The target was a bacterial SDR family oxidoreductase.

Target sequence: MKVAFVSGNSKGIGRSITLRLISKGYLVPIHYRSSEKEARELKEYILKTYQIELPTIKADLMIIDEVKRLSNFIIENYGFIDVLVNNVGDYLYKNILELSIEEWNYIINSNLNTAFNLTQSLLSFIKRRIVFMGFAGTDKVKAYPFTTAYNVAKTGLLIYAKSLAKMLASKNITVNVIGVGVAENSITKPINEIPMKRTAKLEEICDLLEFLISEKADYITGQLIEISGAWKL

Starting nanobody (VHH), numbered sequentially along the chain: EVQLVESGGGLVQPGGSLRLSCAASGGTFSDYEWGWFRQAPGKEREFVAAIDPEYGRTAYADSVKGRFTISADNSKNTAYLQMNSLKPEDTAVYYCAKKIPLRPADWGQGTLVTVSS

Predicted complex (target, then binder):
Amino acid sequence: MKVAFVSGNSKGIGRSITLRLISKGYLVPIHYRSSEKEARELKEYILKTYQIELPTIKADLMIIDEVKRLSNFIIENYGFIDVLVNNVGDYLYKNILELSIEEWNYIINSNLNTAFNLTQSLLSFIKRRIVFMGFAGTDKVKAYPFTTAYNVAKTGLLIYAKSLAKMLASKNITVNVIGVGVAENSITKPINEIPMKRTAKLEEICDLLEFLISEKADYITGQLIEISGAWKL
Amino acid sequence: EVQLVESGGGLVQPGGSLRLSCAASGGTFSDYEWGWFRQAPGKEREFVAAIDPEYGRTAYADSVKGRFTISADNSKNTAYLQMNSLKPEDTAVYYCAKKIPLRPADWGQGTLVTVSS
């Protein structure tokens, strides 16, 4: 049996990834910070649909003691993890000239440090795959006046992913970043800016993840792979 | 039902060695993972070592790296923990665990290891 952990998987893209992984024979615990209702609903749905009872685990990945407790729970109950998906991160759209020091630190912490904290705490228990959820353009160093902290965090995340990929290659562990553009569940949908003239389906993002964690992707590591309909190229 | 029985604990002086065994019975053996955990009095259970026979992977807690070695003999449905260069900090009840994919790991009853002068 295969085990995957998807951080912040009670809703959104993380929920869709979790359901795809369960359908492919992965055991995937449910993790949330504040979305307890969504976590319970997902647990009930999985139990009814797949006859699998999964735990729900509350942890704020910005808090080191909570990360340690989560990591110990995973290790004690599941042991080695085939796949880790780092999906946690908050978004803030705000003019850089009005961004507070506290808002900056929060966005850096929630998007970069959460992934670092979780990945490092589980590092010796990961067998095959680490995937980070980024955004389309994660590798582009340019001006982002309204998403500066978010973009700095995600670019840093790509550097971290590339460093892990290089150091873990000898263990046949691949490390990649999925750069999501505008997904169908996005609040704003600037379709006229997207050359393909539509948003990405959540199932398309799941298809890319499934490929990246498959044996067919054993030689792909250290990469940002965008799924964006050519948005903002 | 899989039952796990640990053995090999005891009293040992600092710098000494012990070998723990964990025998599984009451089920089908497989390539499933083995783990060793320990719990000192008044402390939380902590991870010690794990082995995944399918991938040939081992993992160790930082506190035991280089001193402890986990192994498994699937023909005997048994896991081992070789503990060398023992320290007083290693004093604990040691538990083995066997991961079963669709349910929580099975746990043994524990074997006490005491490291003291």

All structures and effects on binding described here were computed, and none was measured.

## Design 1: A50L+R57L

In the binder's CDR2, Ala50 touched target Phe80, while Arg57 contacted Phe80 and Ile173 and hydrogen-bonded to the backbones of Lys127 and Lys171. Computationally, the binder carrying A50L+R57L bound more favorably than the starting nanobody and became the baseline. Leu50 reached target Gly79, Phe80 and Phe125, and Leu57 lay against Phe80 and Lys127. Broader nonpolar packing probably outweighed the lost hydrogen bonds.

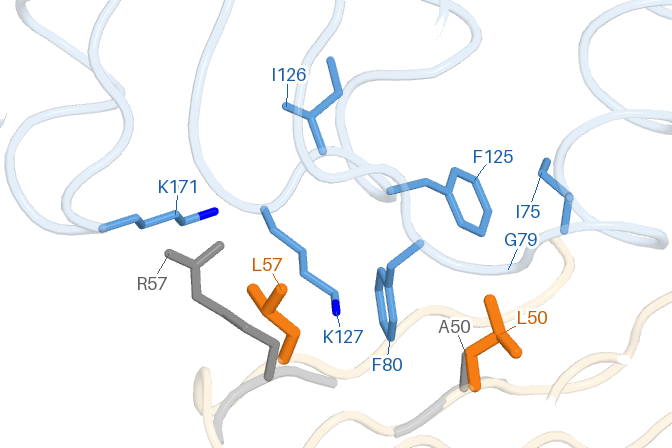
A50L+R57L near target Phe80, Phe125 and Lys127, with old side chains gray, new ones orange and target residues blue. Here and below, any dashes link polar atoms that lie close in one sampled model; some don't hold up in repeat predictions, and the text doesn't count them.

## Design 2: D52Y+Y55I

Binder Asp52 touched target Phe80 and formed a salt bridge with Lys127, while Tyr55 rested against Lys127 and Arg128. Taken as a pair, D52Y+Y55I was predicted to disfavor binding strongly. The binder could not be placed reliably, although loss of the salt bridge was a plausible cause.

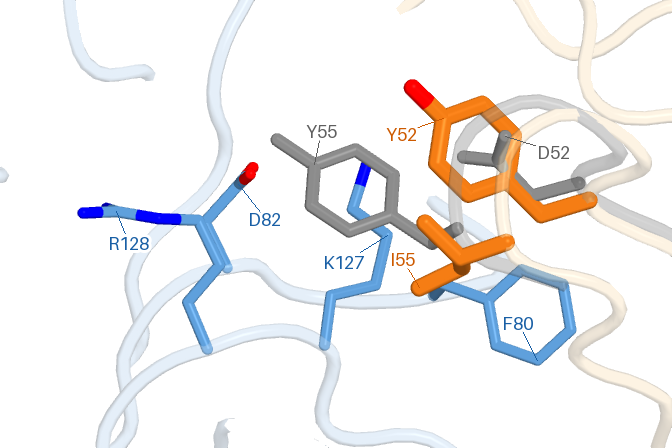
D52Y+Y55I beside target Phe80, Lys127 and Arg128.

## Design 3: Y55I+L102N

In the baseline, Tyr55 contacted target Lys127 and Arg128, and Leu102 of CDR3 had no stable partner. After Y55I+L102N, the binder showed a predicted gain in affinity, and both edits were kept. Ile55 touched target Lys127, Asn102 met Met1, and framework Trp107 reached Glu76. This tolerance of Ile55 implicated D52Y in the preceding loss.

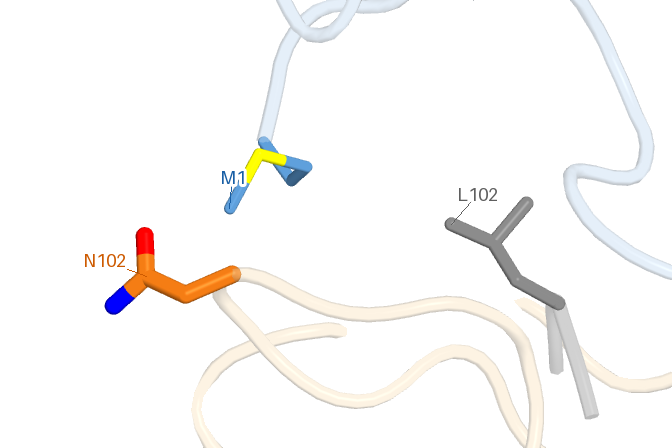
L102N near target Met1, with the old binder laid onto the new pose.

## Design 4: L50V+I51L

Binder Leu50 covered target Gly79, Phe80 and Phe125, whereas Ile51 only grazed Phe80. Given L50V+I51L, modelled binding dropped sharply. Val50 no longer reached target Gly79, Ile55 lost Lys127, and Leu51 stayed peripheral. Valine may have been too short for this patch, though its effect was not isolated.

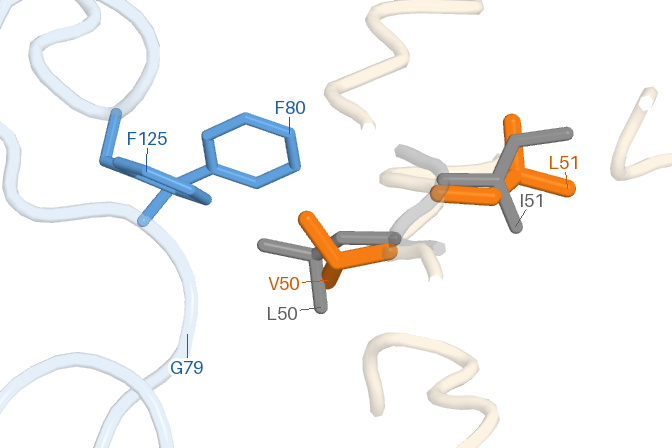
L50V+I51L beside target Gly79, Phe80 and Phe125.

## Design 5: D52L+K99R

Binder Asp52 paired with target Lys127, and Lys99 of CDR3 touched Met1. The binder carrying D52L+K99R was computed to bind far less favorably than the baseline. Arg99 hydrogen-bonded to the target's Tyr78 backbone and Leu52 still touched Phe80, but the salt bridges to Lys127 from binder positions 33 and 52 both disappeared. Leaving that lysine uncompensated was probably costly.

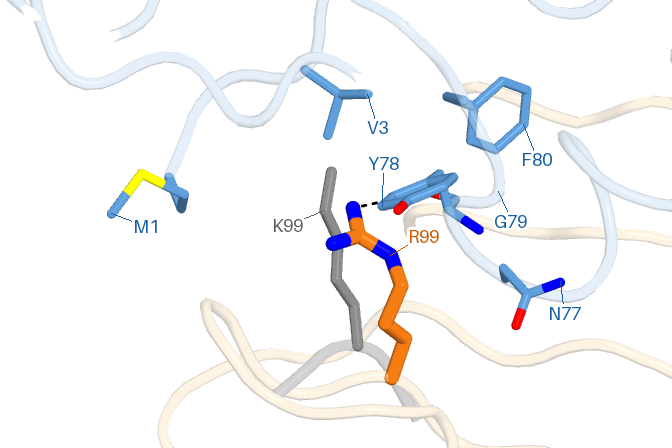
K99R near target Met1, Asn77 and Tyr78.

## Design 6: E33D+D52Y+L57Y

Binder Glu33, Asp52 and Leu57 all touched target Phe80, and both acids paired with Lys127. Taken together, E33D+D52Y+L57Y appeared to disfavor binding heavily in the prediction. No dependable pose emerged, but shortening one acid and removing the other could have disrupted the charge pairing.

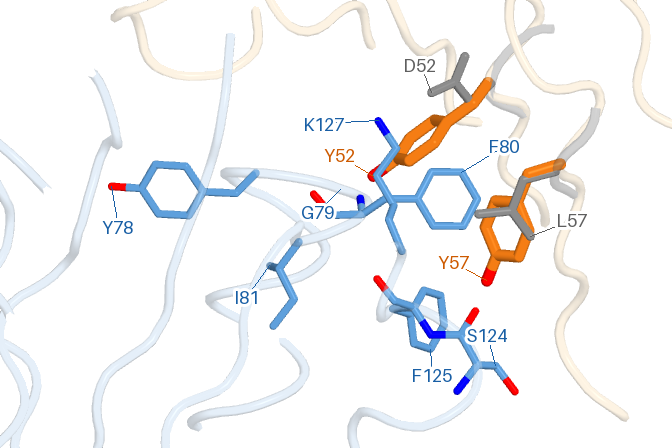
D52Y+L57Y near target Phe80, Phe125 and Lys127, with the variant laid onto the baseline pose.

## Design 7: I51T+K99N

Binder Ile51 lay at the margin of target Phe80, and Lys99 rested on Met1. After I51T+K99N, the binder showed a large loss in predicted affinity. The pose shifted, Asn99 found no steady partner, and Asn102 left target Met1. Thr51 remained marginal, so any harm it did may have come through weaker packing within the nanobody.

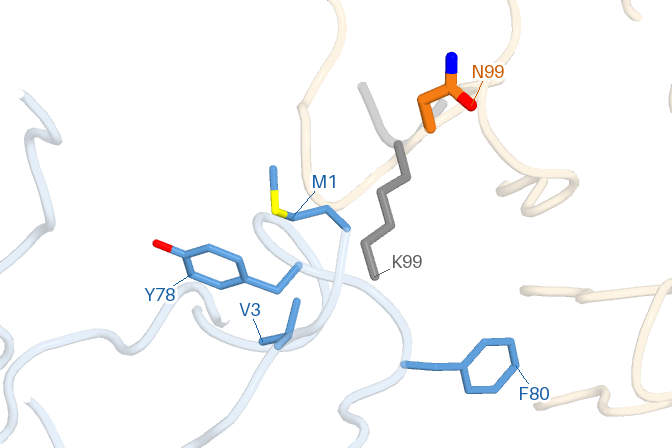
K99N near target Met1, Val3, Tyr78 and Phe80.

## Design 8: I51F+R103S+P104N

Binder Pro104 sat against target Asn77 and Tyr78, while Ile51 and Arg103 merely brushed Phe80 and Leu27, respectively. With I51F+R103S+P104N, predicted binding fell. Phe51 stayed peripheral and neither Ser103 nor Asn104 held a contact, although binder Ile100 took up target Asn77 and Tyr78. The loop may have depended on the packing and rigidity of proline.

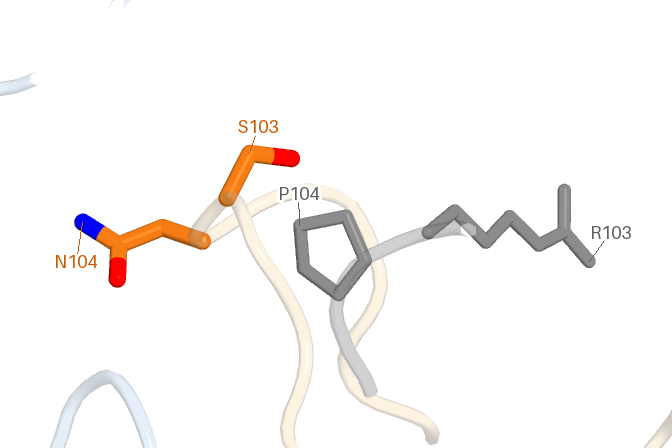
R103S+P104N, with the old binder laid onto the new pose and no target residue close enough to draw.

## Design 9: E33Y+P104Q

Glu33 of CDR1 contacted target Phe80 and Lys127, and Pro104 contacted Asn77 and Tyr78. Computationally, the binder carrying E33Y+P104Q bound less favorably than the baseline. In a shifted pose, Tyr33 lay on target Tyr78 and Gly79 and hydrogen-bonded to the nearby backbone. These gains were perhaps outweighed as Gln104 disengaged and binder Ile55, Asn102 and Trp107 lost packing contacts.

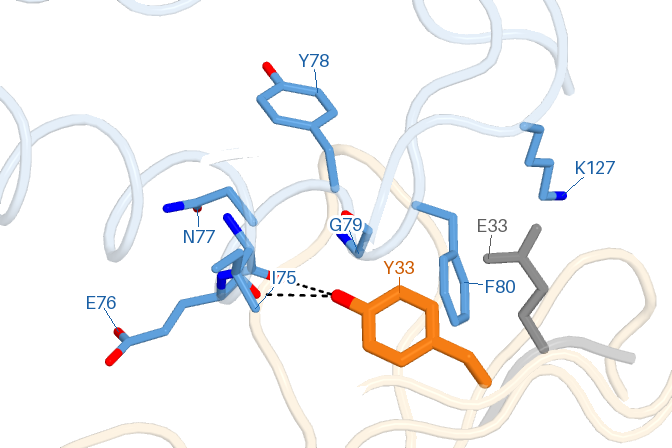
E33Y beside target Ile75, Glu76, Tyr78 and Gly79.

## Design 10: L50I+P104N

Binder Leu50 spanned target Gly79, Phe80 and Phe125, and Pro104 met Asn77 and Tyr78. Taken jointly, L50I+P104N was predicted to disfavor binding. Ile50 kept the partners of leucine, but Asn104 had none, the pose moved, and binder Trp107 left target Glu76. Removal of the proline was again a plausible cause, although the branching of isoleucine could have contributed.

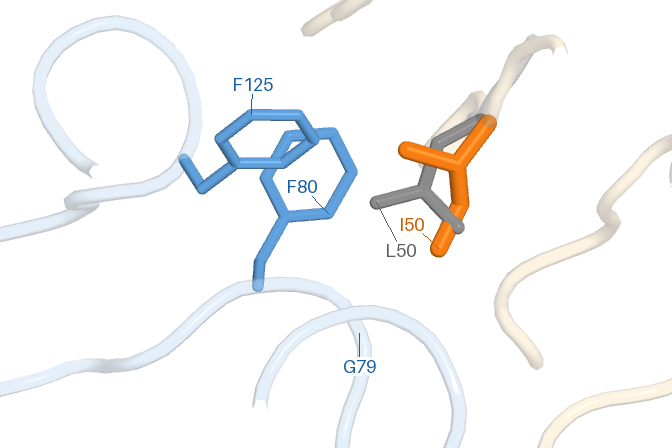
L50I against target Gly79, Phe80 and Phe125.

## Design 11: D52W+T58L

Binder Asp52 bridged to target Lys127, while Thr58 scarcely reached Phe80. After D52W+T58L, expected affinity lay far below the baseline. The pose was too uncertain to assign contacts, but a bulky, neutral tryptophan could not have replaced the charge of aspartate.

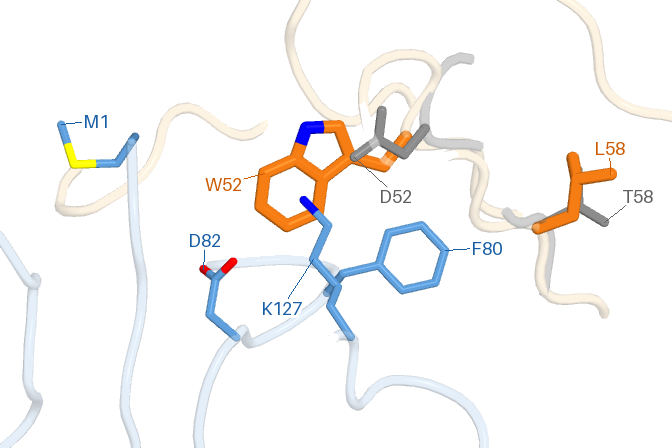
D52W+T58L near target Phe80 and Lys127, with the variant laid onto the baseline pose.

## Design 12: D52Y+P104S

Binder Asp52 engaged target Phe80 and Lys127, and Pro104 engaged Asn77 and Tyr78. Given D52Y+P104S, computed binding dropped steeply. Tyr52 lay against both former partners without a salt bridge, and Ser104 made no lasting contact. Aromatic packing seemed a poor substitute for charge, though either edit could have added to the loss.

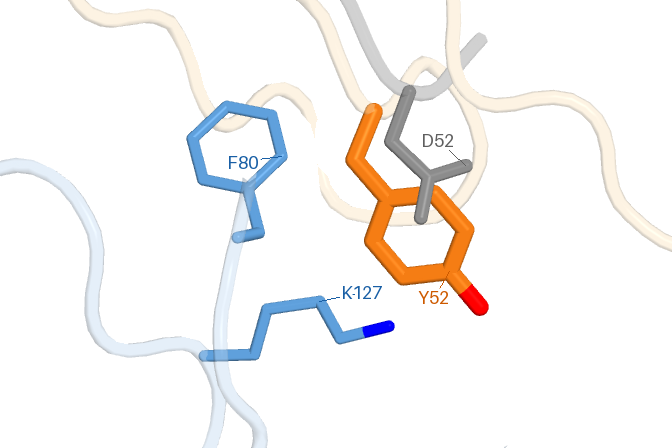
D52Y beside target Phe80 and Lys127.

## Design 13: T28S+E33F

Binder Thr28 had no stable target contact, whereas Glu33 touched Phe80 and paired with Lys127. The binder carrying T28S+E33F was predicted to bind more favorably than the baseline and replaced it. Ser28 remained unengaged, and Phe33 settled on target Tyr78 and Gly79. In the shifted pose, binder Pro101 reached Tyr78, and Asn102 hydrogen-bonded to the backbones of Glu53 and Asn77. The Glu33 salt bridge thus appeared dispensable when exchanged for aromatic packing and new CDR3 contacts.

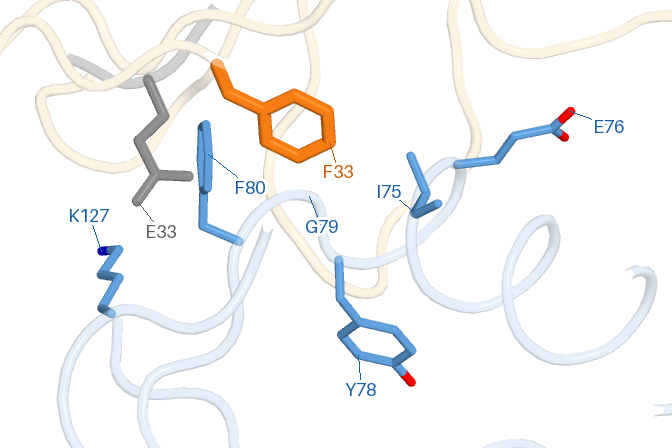
E33F near target Tyr78, Gly79, Phe80 and Lys127.

## Design 14: D31N+I51L+K99I

In the new baseline, Asp31 and Lys99 hydrogen-bonded to the backbones of target Met1 and Asn77, respectively, and Ile51 grazed Phe80. Taken as a set, D31N+I51L+K99I appeared to favor binding in the model and was carried forward. Asn31 disengaged and Leu51 stayed marginal, but Ile99 fitted against target Glu76 and Tyr78. Binder Phe33 gained Phe80, and Trp107 regained Glu76. Closer nonpolar packing probably more than repaid the lost hydrogen bonds.

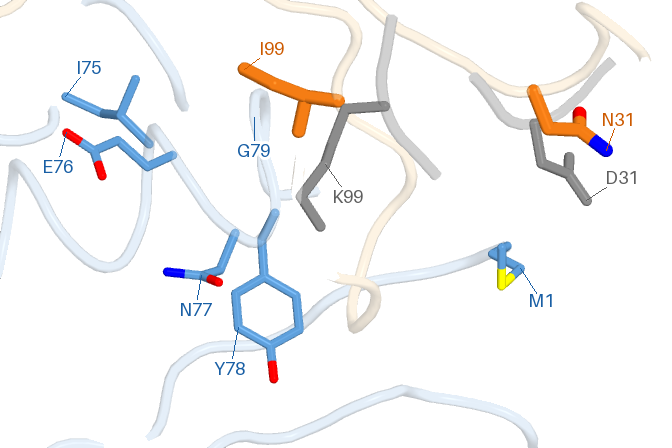
D31N+K99I near target Met1, Glu76, Asn77 and Tyr78.

## Design 15: D52E+P101L

Binder Asp52 still paired with target Lys127, and Pro101 rested on Val3 and Tyr78. After D52E+P101L, the binder showed a large predicted loss in affinity. Without a reliable pose, contacts could not explain the result. Since charge was conserved, the extra length of glutamate or the loss of proline may have been responsible.

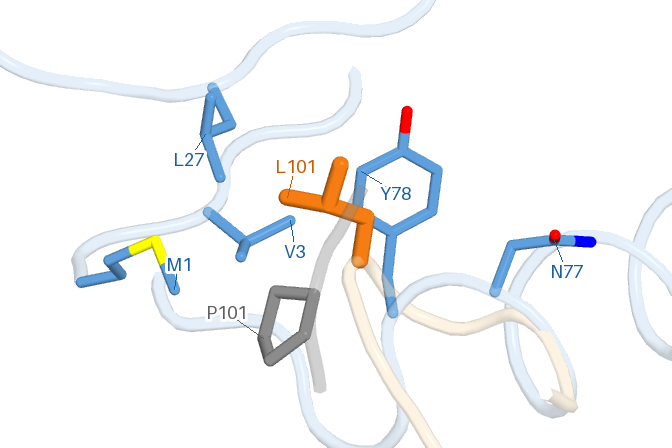
P101L near target Val3 and Tyr78, with the variant laid onto the baseline pose.

## Design 16: L57N+P101R

Binder Leu57 contacted target Phe80 and Lys127, and Pro101 contacted Val3 and Tyr78. With L57N+P101R, modelled binding fell sharply. Arg101 gained backbone hydrogen bonds and a salt bridge with target Asp82, but approached the positive charge of Lys127. Asn57 lost that lysine, and binder Asn102 lost its bonds to Glu53 and Asn77. Repulsion and disturbed loop contacts probably outweighed the gains.

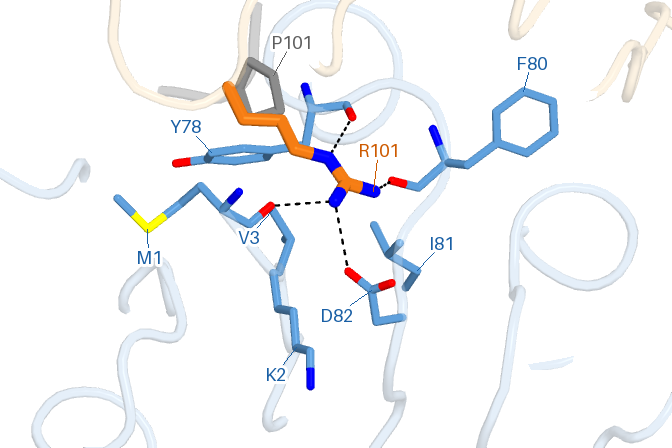
P101R among target Met1, Val3, Tyr78, Phe80 and Asp82.

## Preferences of the target

Design 14 was the best overall and was predicted to bind far better than the starting nanobody, with a confidently modelled interface. It carried T28S+D31N+E33F+A50L+I51L+Y55I+R57L+K99I+L102N.

Final sequence: EVQLVESGGGLVQPGGSLRLSCAASGGSFSNYFWGWFRQAPGKEREFVALLDPEIGLTAYADSVKGRFTISADNSKNTAYLQMNSLKPEDTAVYYCAKIIPNRPADWGQGTLVTVSS

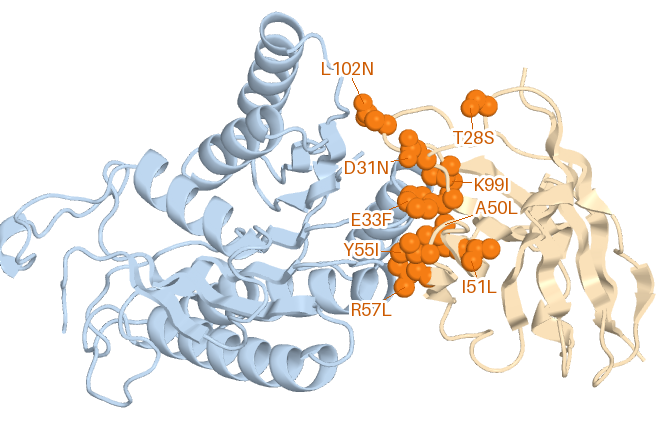
The final complex, with the target pale blue, the binder pale orange and side chains that differ from the start as orange spheres.

Because edits came in groups, preferences at single positions remained inferences. The predictions favored nonpolar coverage of target Tyr78, Gly79, Phe80 and Phe125, supplied by binder Phe33, Leu50, Leu57 and Ile99. Beside this patch they favored a short acid, Asp52, facing target Lys127, together with a CDR3 that kept Pro101 and Pro104 and offered Asn102 for hydrogen bonding. The unedited framework completed the interface, with Phe37, Phe47 and Trp107 covering target Ile75, Glu76 and Phe125, and Arg45 pairing with Glu76.

The predictions disfavored every design that replaced binder Asp52, Pro101 or Pro104, as well as those with a β-branched residue at 50, asparagine at 57, or asparagine or arginine at 99. Extra hydrogen bonds did not reliably help. The favored binder packed closely over the target's aromatic patch while keeping an aspartate, and no added positive charge, beside Lys127.